Designing a minibinder for a carrier domain-containing protein

Target, a carrier domain-containing protein from Alteromonadales (possibly one domain of it): MADFKEVYEEIVELILELKDFEEEDISAGMSFEELSLDSLDFIEMQVSMKKKFQVVIKPEVFESGEISTLSQMCDYVVSLQEEAVA

Starting binder: RRRRRRDRIDRQIEEVRRRLERIAEEVVEEDSPEDYEYLIQNLSFAVRLVRRRIDELADNDDNDDDESDELELLRVIKNMFKELIEELKEKLQ

Predicted structure:
């Protein structure tokens, strides 16, 4: 089962491949808007999280504004794993 | 002159196509109806986001050259997403 750090590291690695940031420029408090994520980036994240962590992320959470930062995303992925165990 | 901007747009379109094909190949490899449905959901969401941006740009009478290029790119991307959605739905039937 992955913890916050493992999830965060995977997402940062993906962002570094998709965008022109350096690792030191990325922090957990950054919003998806500050990271310049587009529609395809969200799809890549959702597919990657399902593949690597076996979690299904419904797109409505992004639209509602409930998840809008890296830390919120990581917390959400961790919580989805814990719910599956219960 | 303007050919260099066109070449950049074309490269962006091809990069989106390659990324989308890679995602679809990974999902098809698993051959799971749940994975097809999940990708359809994600693409449908992406279509809504792209359509919203297209509408914003279309409502603005004062678009510059960069905004006009963005509008063209978004329309192409939207069609690519819709085509893949239809392909995946056919596989489910």
């Amino acid at each position: 089962m992955a913890d916050f750090k493992e999830v965060y590291e995977e997402i940062v690695e993906l962002i570094l491949e998709l965008k022109d940031f350096e690792e030191e420029d990325i922090s957990a408090g950054m919003s998806f808007e500050e990271l310049s994520l587009d529609s395809l980036d969200f799809i890549e994240m959702q597919v990657s999280m399902k593949k690597k962590f076996q979690v299904v992320i419904k797109p409505e959470v992004f639209e509602s504004g409930e998840i809008s930062t890296l830390s919120q995303m990581c917390d959400y992925v961790v919580s989805l794993q814990e719910e599956a165990v219960a | 002159r303007r050919r260099r901007r066109r070449d950049r747009i074309d490269r962006q379109i091809e990069e989106v196509r390659r990324r989308l094909e890679r995602i679809a190949e990974e999902v098809v490899e698993e051959d799971s109806p749940e994975d097809y449905e999940y990708l359809i959901q994600n693409l449908s969401f992406a279509v809504r986001l792209v359509r919203r941006r297209i509408d914003e740009l279309a409502d603005n009478d004062d678009n510059d050259d960069d905004e006009s290029d963005e509008l063209e790119l978004l329309r192409v991307i939207k069609n690519m997403f819709k085509e893949l959605i239809e392909e995946l739905k056919e596989k489910l039937q």

The site is mostly helical. The target offers nonpolar side chains, including Leu40, Phe42, Ile43, Val47, Pro59 and Phe62, among polar Ser39 and Gln46 and charged Asp41, Glu44, Lys50, Lys51 and Glu63. The starting binder meets it with helices 1 and 2. All structures and binding outcomes here are computed estimates, and none has been measured.

Each trial changes the working design, meaning the best binder so far, and is compared with it. Changes carry forward only where stated.

Trial 1. Binder Arg48, in helix 2, forms a salt bridge with target Glu63. Does R48H favour binding or disfavour it? Prediction: Neither, it seems. Histidine only grazes Glu63, and binder Arg19 loses its bridge to target Glu44, suggesting that neither bridge is decisive.

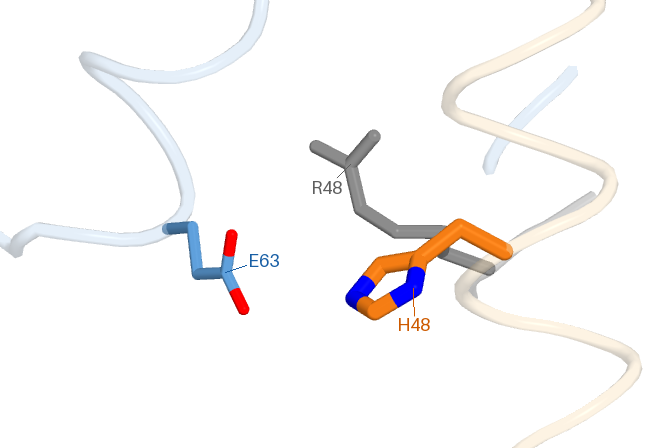
R48H beside target Glu63, with the old side chain grey, the new one orange and the target blue. In every panel, a dashed line is a polar contact in that particular model; the text goes by what most predictions agree on, which may be fewer bonds.

Trial 2. Binder Ile23, in helix 1, rests against target Glu44, while binder Asp35, in helix 2, pairs with target Lys50. How do I23M and D35N change binding? Prediction: They erode it. No reliable bound arrangement emerges. Losing the charge pair or introducing a more flexible side chain could be responsible.

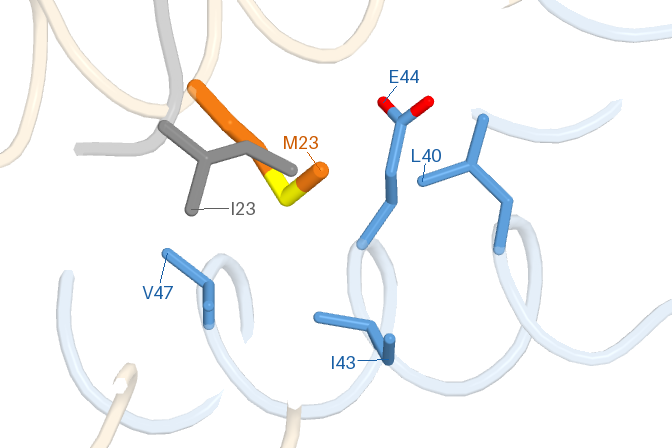
I23M with target Leu40, Ile43, Glu44 and Val47.

Trial 3. Binder Val16, in helix 1, lies against target Leu40. True or false: V16A weakens binding? Prediction: False, binding strengthens. Alanine hardly reaches Leu40, but binder Phe81 gains contact with target Ser39 and Ile43, perhaps because the smaller side chain lets helix 3 settle closer. V16A joins the working design.

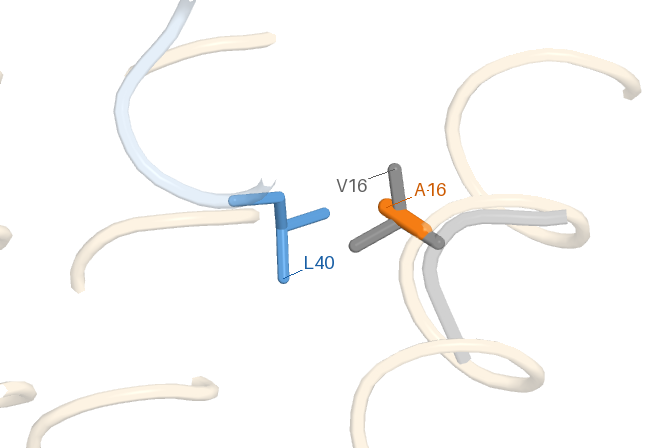
V16A beside target Leu40.

Trial 4. Binder Leu20, in helix 1, touches target Leu40, and binder Phe45, in helix 2, covers target Phe42, Pro59, Phe62 and Glu63. Do L20E and F45A help or hurt? Prediction: They hurt badly. The binder cannot be placed with confidence. A charge beside leucine and the loss of a broad ring are both plausible causes.

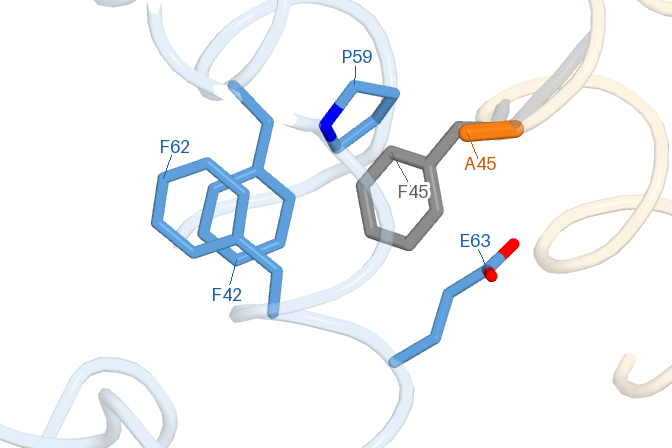
F45A with target Phe42, Pro59, Phe62 and Glu63.

Trial 5. Binder Tyr38, in helix 2, contacts target Gln46, Lys50 and Val56 and hydrogen-bonds to the target backbone at Gln46 and Ile57. Binder Asp69, in helix 3, has no lasting target contact. With Y38F and D69S, would the binder lose grip? Prediction: No, its grip would tighten. Phenylalanine gives up the hydrogen bonds but keeps the packing, and both it and binder Val27 now reach target Val47. Better nonpolar contact may explain the gain, though neither change is tested alone. Both are kept.

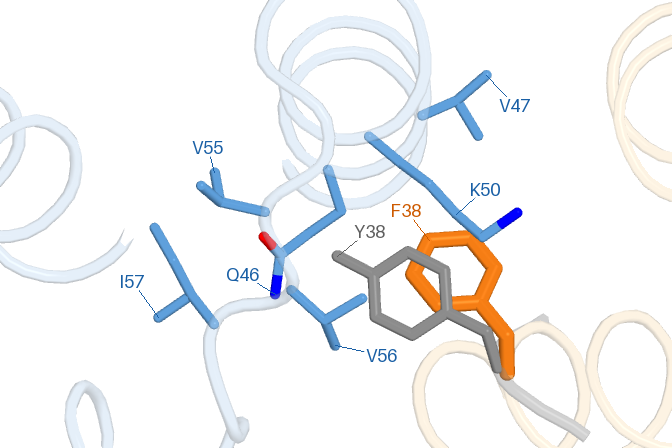
Y38F with target Gln46, Val47, Lys50, Val56 and Ile57.

Trial 6. Binder Phe45 sits against target Phe42, Pro59, Phe62 and Glu63. Does F45E favour binding or disfavour it? Prediction: It strongly disfavours it. No dependable complex is modelled. Glutamate probably fails because it replaces the ring with a negative charge on a largely nonpolar patch, next to another acid.

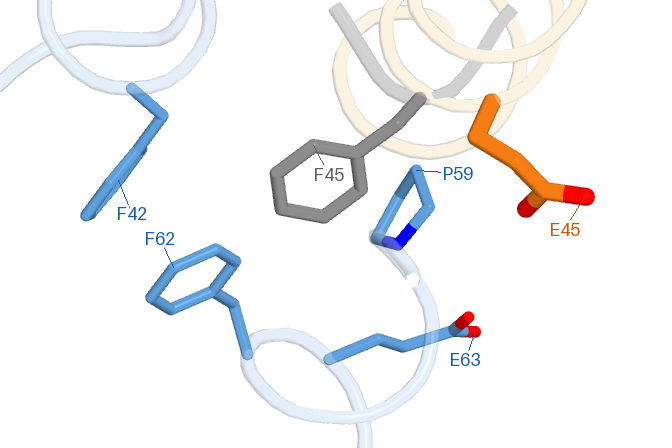
F45E with target Phe42, Pro59, Phe62 and Glu63.

Trial 7. Binder Leu20 now only brushes target Leu40, and binder Val50, in helix 2, skims target Ser39. What do L20I and V50A do to binding? Prediction: They erode it. Isoleucine sits more fully against Leu40, while alanine loses touch with the target. These contacts do not clearly explain the decline.

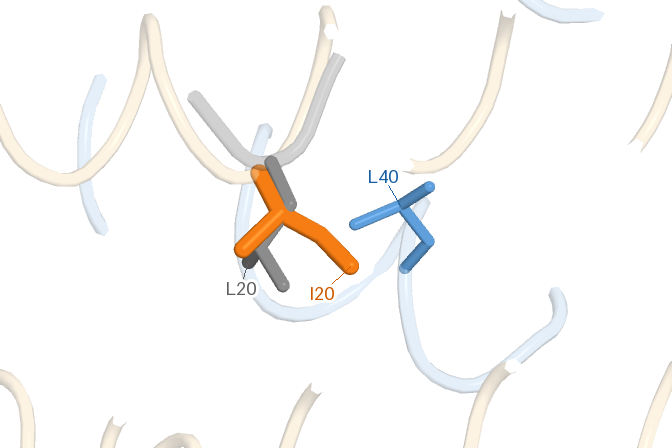
L20I beside target Leu40.

Trial 8. Binder Phe45 covers the patch around target Phe62, and binder Leu49, a turn along, touches target Ser39 and Phe42. True or false: F45Y with L49Y weakens binding? Prediction: True, it weakens. Binder Tyr45 keeps target Pro59 and hydrogen-bonds to target Glu60, while binder Tyr49 meets target Glu63. Binder Arg19 gains a bridge to target Asp38, but binder Gln41, Asn42 and Ala46 lose packing. Uncovering the target's two phenylalanines likely outweighs the new polar contacts.

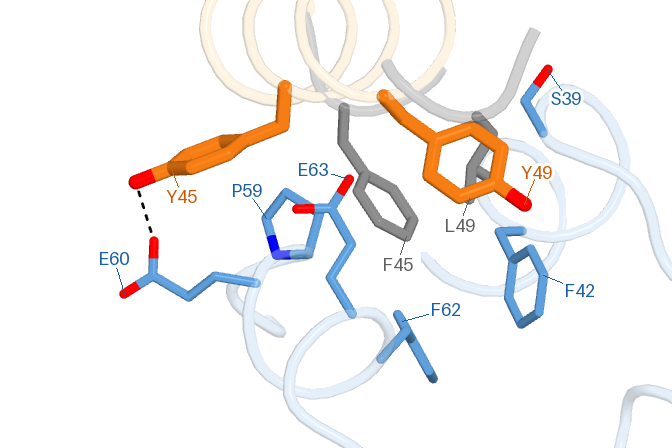
F45Y and L49Y with target Ser39, Phe42, Pro59, Glu60, Phe62 and Glu63.

Trial 9. Binder Gln41, in helix 2, leans on target Pro59, and the binder's loop residue Asp64 has no regular target partner. Do Q41E and D64S help or hurt? Prediction: Neither. Glutamate retains the proline contact but sits near the like charge of target Glu60, while binder Glu26 gains contact with target Lys51. These effects may be small or may cancel.

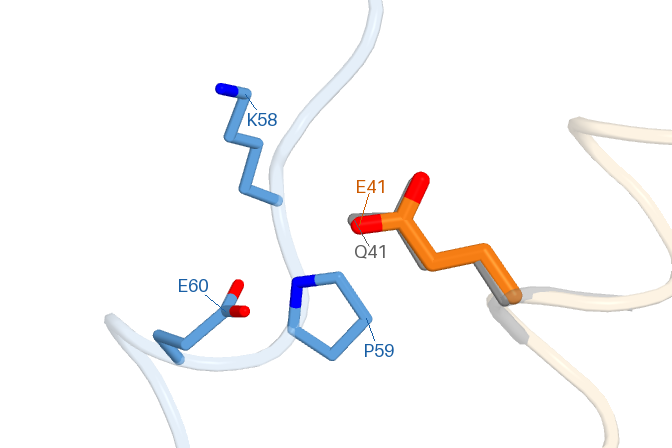
Q41E with target Lys58, Pro59 and Glu60.

Trial 10. Binder Glu56, in helix 2, makes no persistent target contact. Would the E56Q variant lose grip? Prediction: No, its grip stays about the same. Glutamine also stays off the target, so this charge seems unimportant. Binder Glu26 again meets target Lys51, without evident benefit.

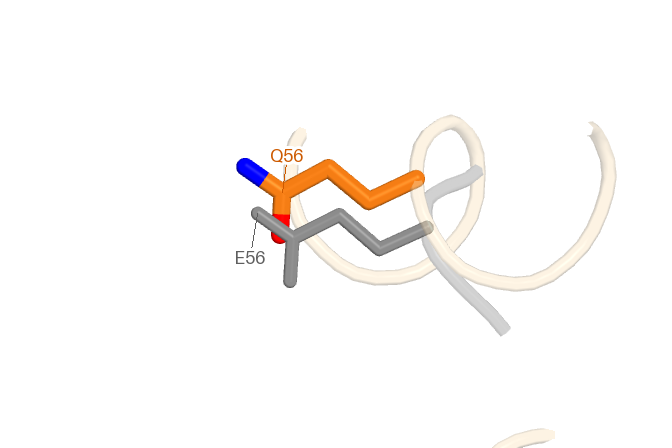
E56Q, with no target residue near enough to draw.

Trial 11. Binder Gln41 rests on target Pro59. Does Q41D favour binding or disfavour it? Prediction: Neither, it seems. The shorter aspartate scarcely reaches the proline, which suggests that this contact contributes little.

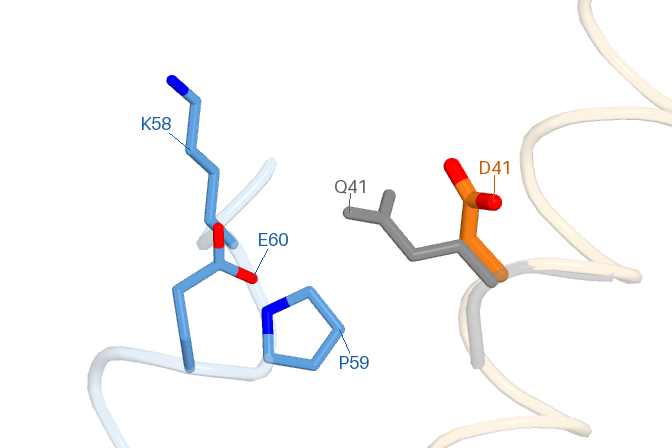
Q41D with target Lys58, Pro59 and Glu60.

Trial 12. In binder helix 3, Phe81 contacts target Ser39, Leu40 and Ile43, while binder Glu86 has no stable target contact. How do F81H and E86A change binding? Prediction: They leave it much as it is. Histidine keeps Leu40 and hydrogen-bonds to Ser39, and alanine stays clear. The new bond may offset the loss of packing on target Ile43 and between binder Leu49 and target Ser39.

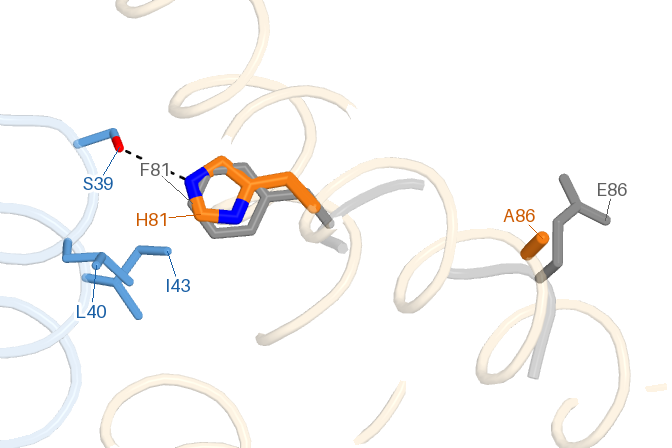
F81H and E86A with target Ser39, Leu40 and Ile43.

Trial 13. Binder Leu43, in helix 2, grazes target Ile43, and binder Phe45 covers the patch around target Phe62. True or false: L43D with F45E weakens binding? Prediction: True, it becomes far weaker. No convincing placement is found. F45E alone does comparable harm, so the effect of L43D remains unknown.

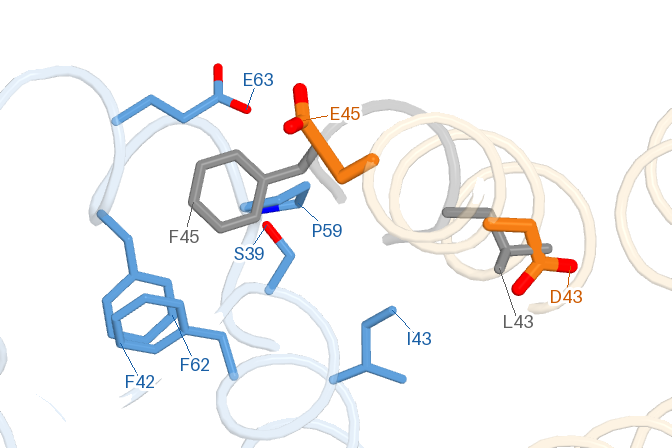
F45E and L43D with target Ser39, Phe42, Ile43, Pro59, Phe62 and Glu63.

Trial 14. Binder Asn42, in helix 2, touches and hydrogen-bonds to target Gln46, and binder Phe81 lies on target Ser39, Leu40 and Ile43. Do N42Q and F81Y help or hurt? Prediction: They help. The longer glutamine holds Gln46 and also reaches Ile43. Tyrosine stays against Ser39 and Ile43 while hydrogen-bonding to Ser39 and the Leu40 backbone. Combining packing with hydrogen bonds probably suits this partly polar surface, though the credit cannot be divided. Both changes are kept.

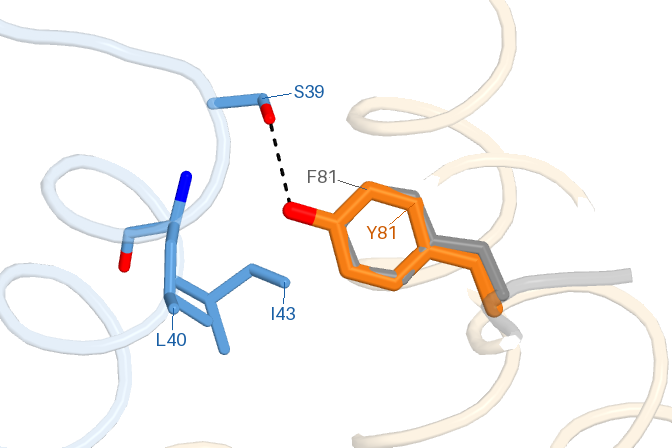
F81Y with target Ser39, Leu40 and Ile43.

Trial 15. Binder Asp64 lies in a loop without sustained target contact. Would D64S alone loosen the grip? Prediction: No, the grip stays about the same. Serine finds no target partner either, as expected for a position outside the interface.

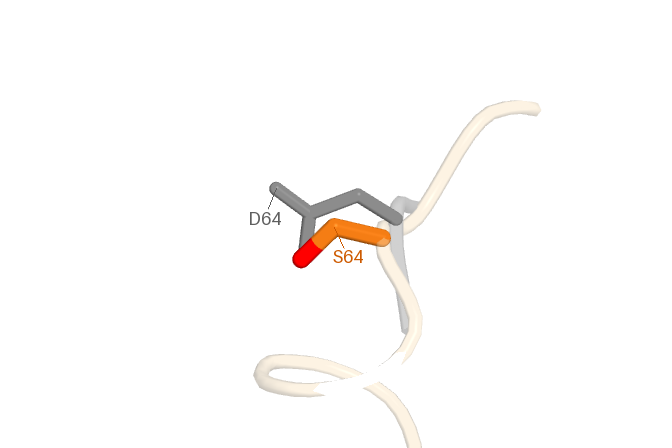
D64S, with no target residue near enough to draw.

Trial 16. Neither Arg1, at the binder's tip, nor Ser44, in its helix 2, consistently touches the target. Do R1S and S44E favour binding or disfavour it? Prediction: They favour it. Neither replacement engages the target, so the contacts do not explain the gain. Both join the working design.

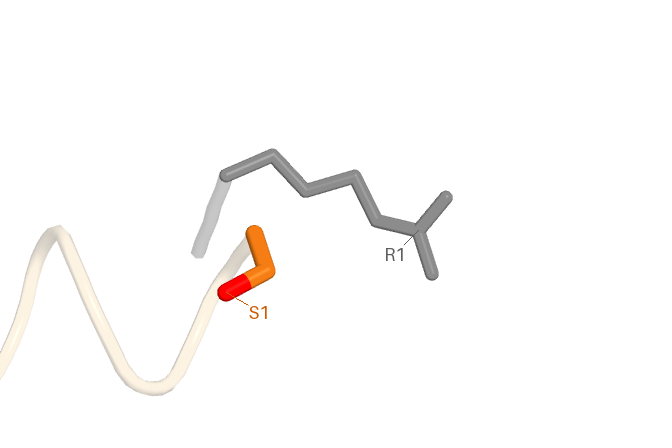
R1S, with no target residue near enough to draw.

Trial 17. Binder Arg22, in helix 1, forms a salt bridge with target Glu44. Binder Tyr81 touches target Ile43 and hydrogen-bonds to target Ser39 and the Leu40 backbone. How do R22M and Y81W change binding? Prediction: They erode it severely. Methionine leaves the target, and tryptophan only rests on Leu40. Binder Gln42 loses its hydrogen bond, and binder Glu26 trades its bridge to target Lys51 for packing there and on target Val47. The lost polar links probably outweigh a new bridge from binder Arg19 to target Asp38.

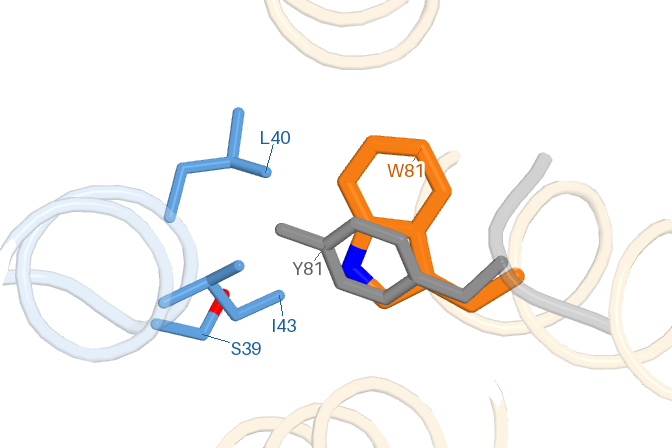
Y81W with target Ser39, Leu40 and Ile43.

Trial 18. Binder Arg22 pairs with target Glu44, and binder Phe38 spans target Gln46, Val47, Lys50 and Val56. True or false: R22Y with F38L weakens binding? Prediction: True, it weakens. Tyrosine makes no lasting contact, and leucine reaches only Lys50 and Val56. Binder Val27 loses target Val47, and binder Gln42 loses target Ile43 and its hydrogen bond to Gln46. The missing bridge, the missing ring or both may be responsible.

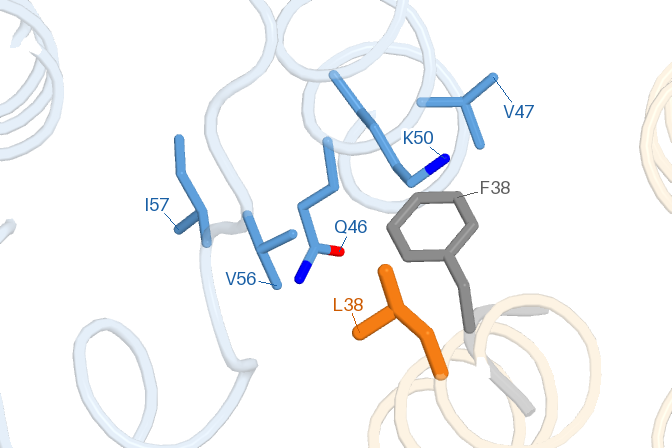
F38L with target Gln46, Val47, Lys50, Val56 and Ile57.

The best design overall comes from trial 16 and carries R1S, V16A, Y38F, N42Q, S44E, D69S and F81Y. It is predicted to bind far better than the starting binder, with a confidently modelled interface.

Final binder: SRRRRRDRIDRQIEEARRRLERIAEEVVEEDSPEDYEFLIQQLEFAVRLVRRRIDELADNDDNDDDESSELELLRVIKNMYKELIEELKEKLQ

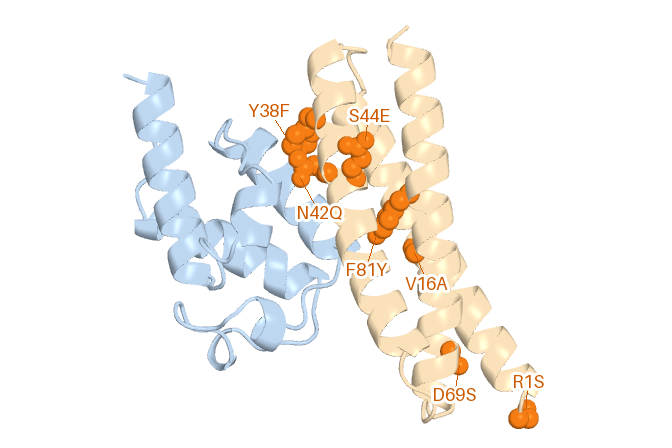
The final complex, with the target pale blue, the binder pale orange and side chains that differ from the start as orange spheres.

What does this target want from a binder? The predictions favour three aromatic anchors. Binder Phe45 covers target Phe42, Pro59 and Phe62, binder Phe38 lies across target Val47 and Val56, and binder Tyr81 meets target Ile43 while hydrogen-bonding to Ser39 and the Leu40 backbone. They also favour a small alanine at binder position 16 and, alongside Tyr81, a glutamine at 42 that reaches target Ile43 and Gln46. Binder Ile23, Val27, Ala46 and Leu49 supply further nonpolar packing.

Complementary charges surround these contacts. Binder Arg19 and Arg22 face the target's Asp41 and Glu44 patch, and binder Glu26 and Asp35 pair with target Lys51 and Lys50. Binder positions 41, 48, 56 and 64 tolerate the replacements tried.

Above all, the predictions argue against an acid at binder position 45. With less certainty, because the changes come in pairs, they also disfavour tyrosines at 45 and 49, leucine at 38, tryptophan at 81, an acid at 20 and removing the charge at 22 or 35.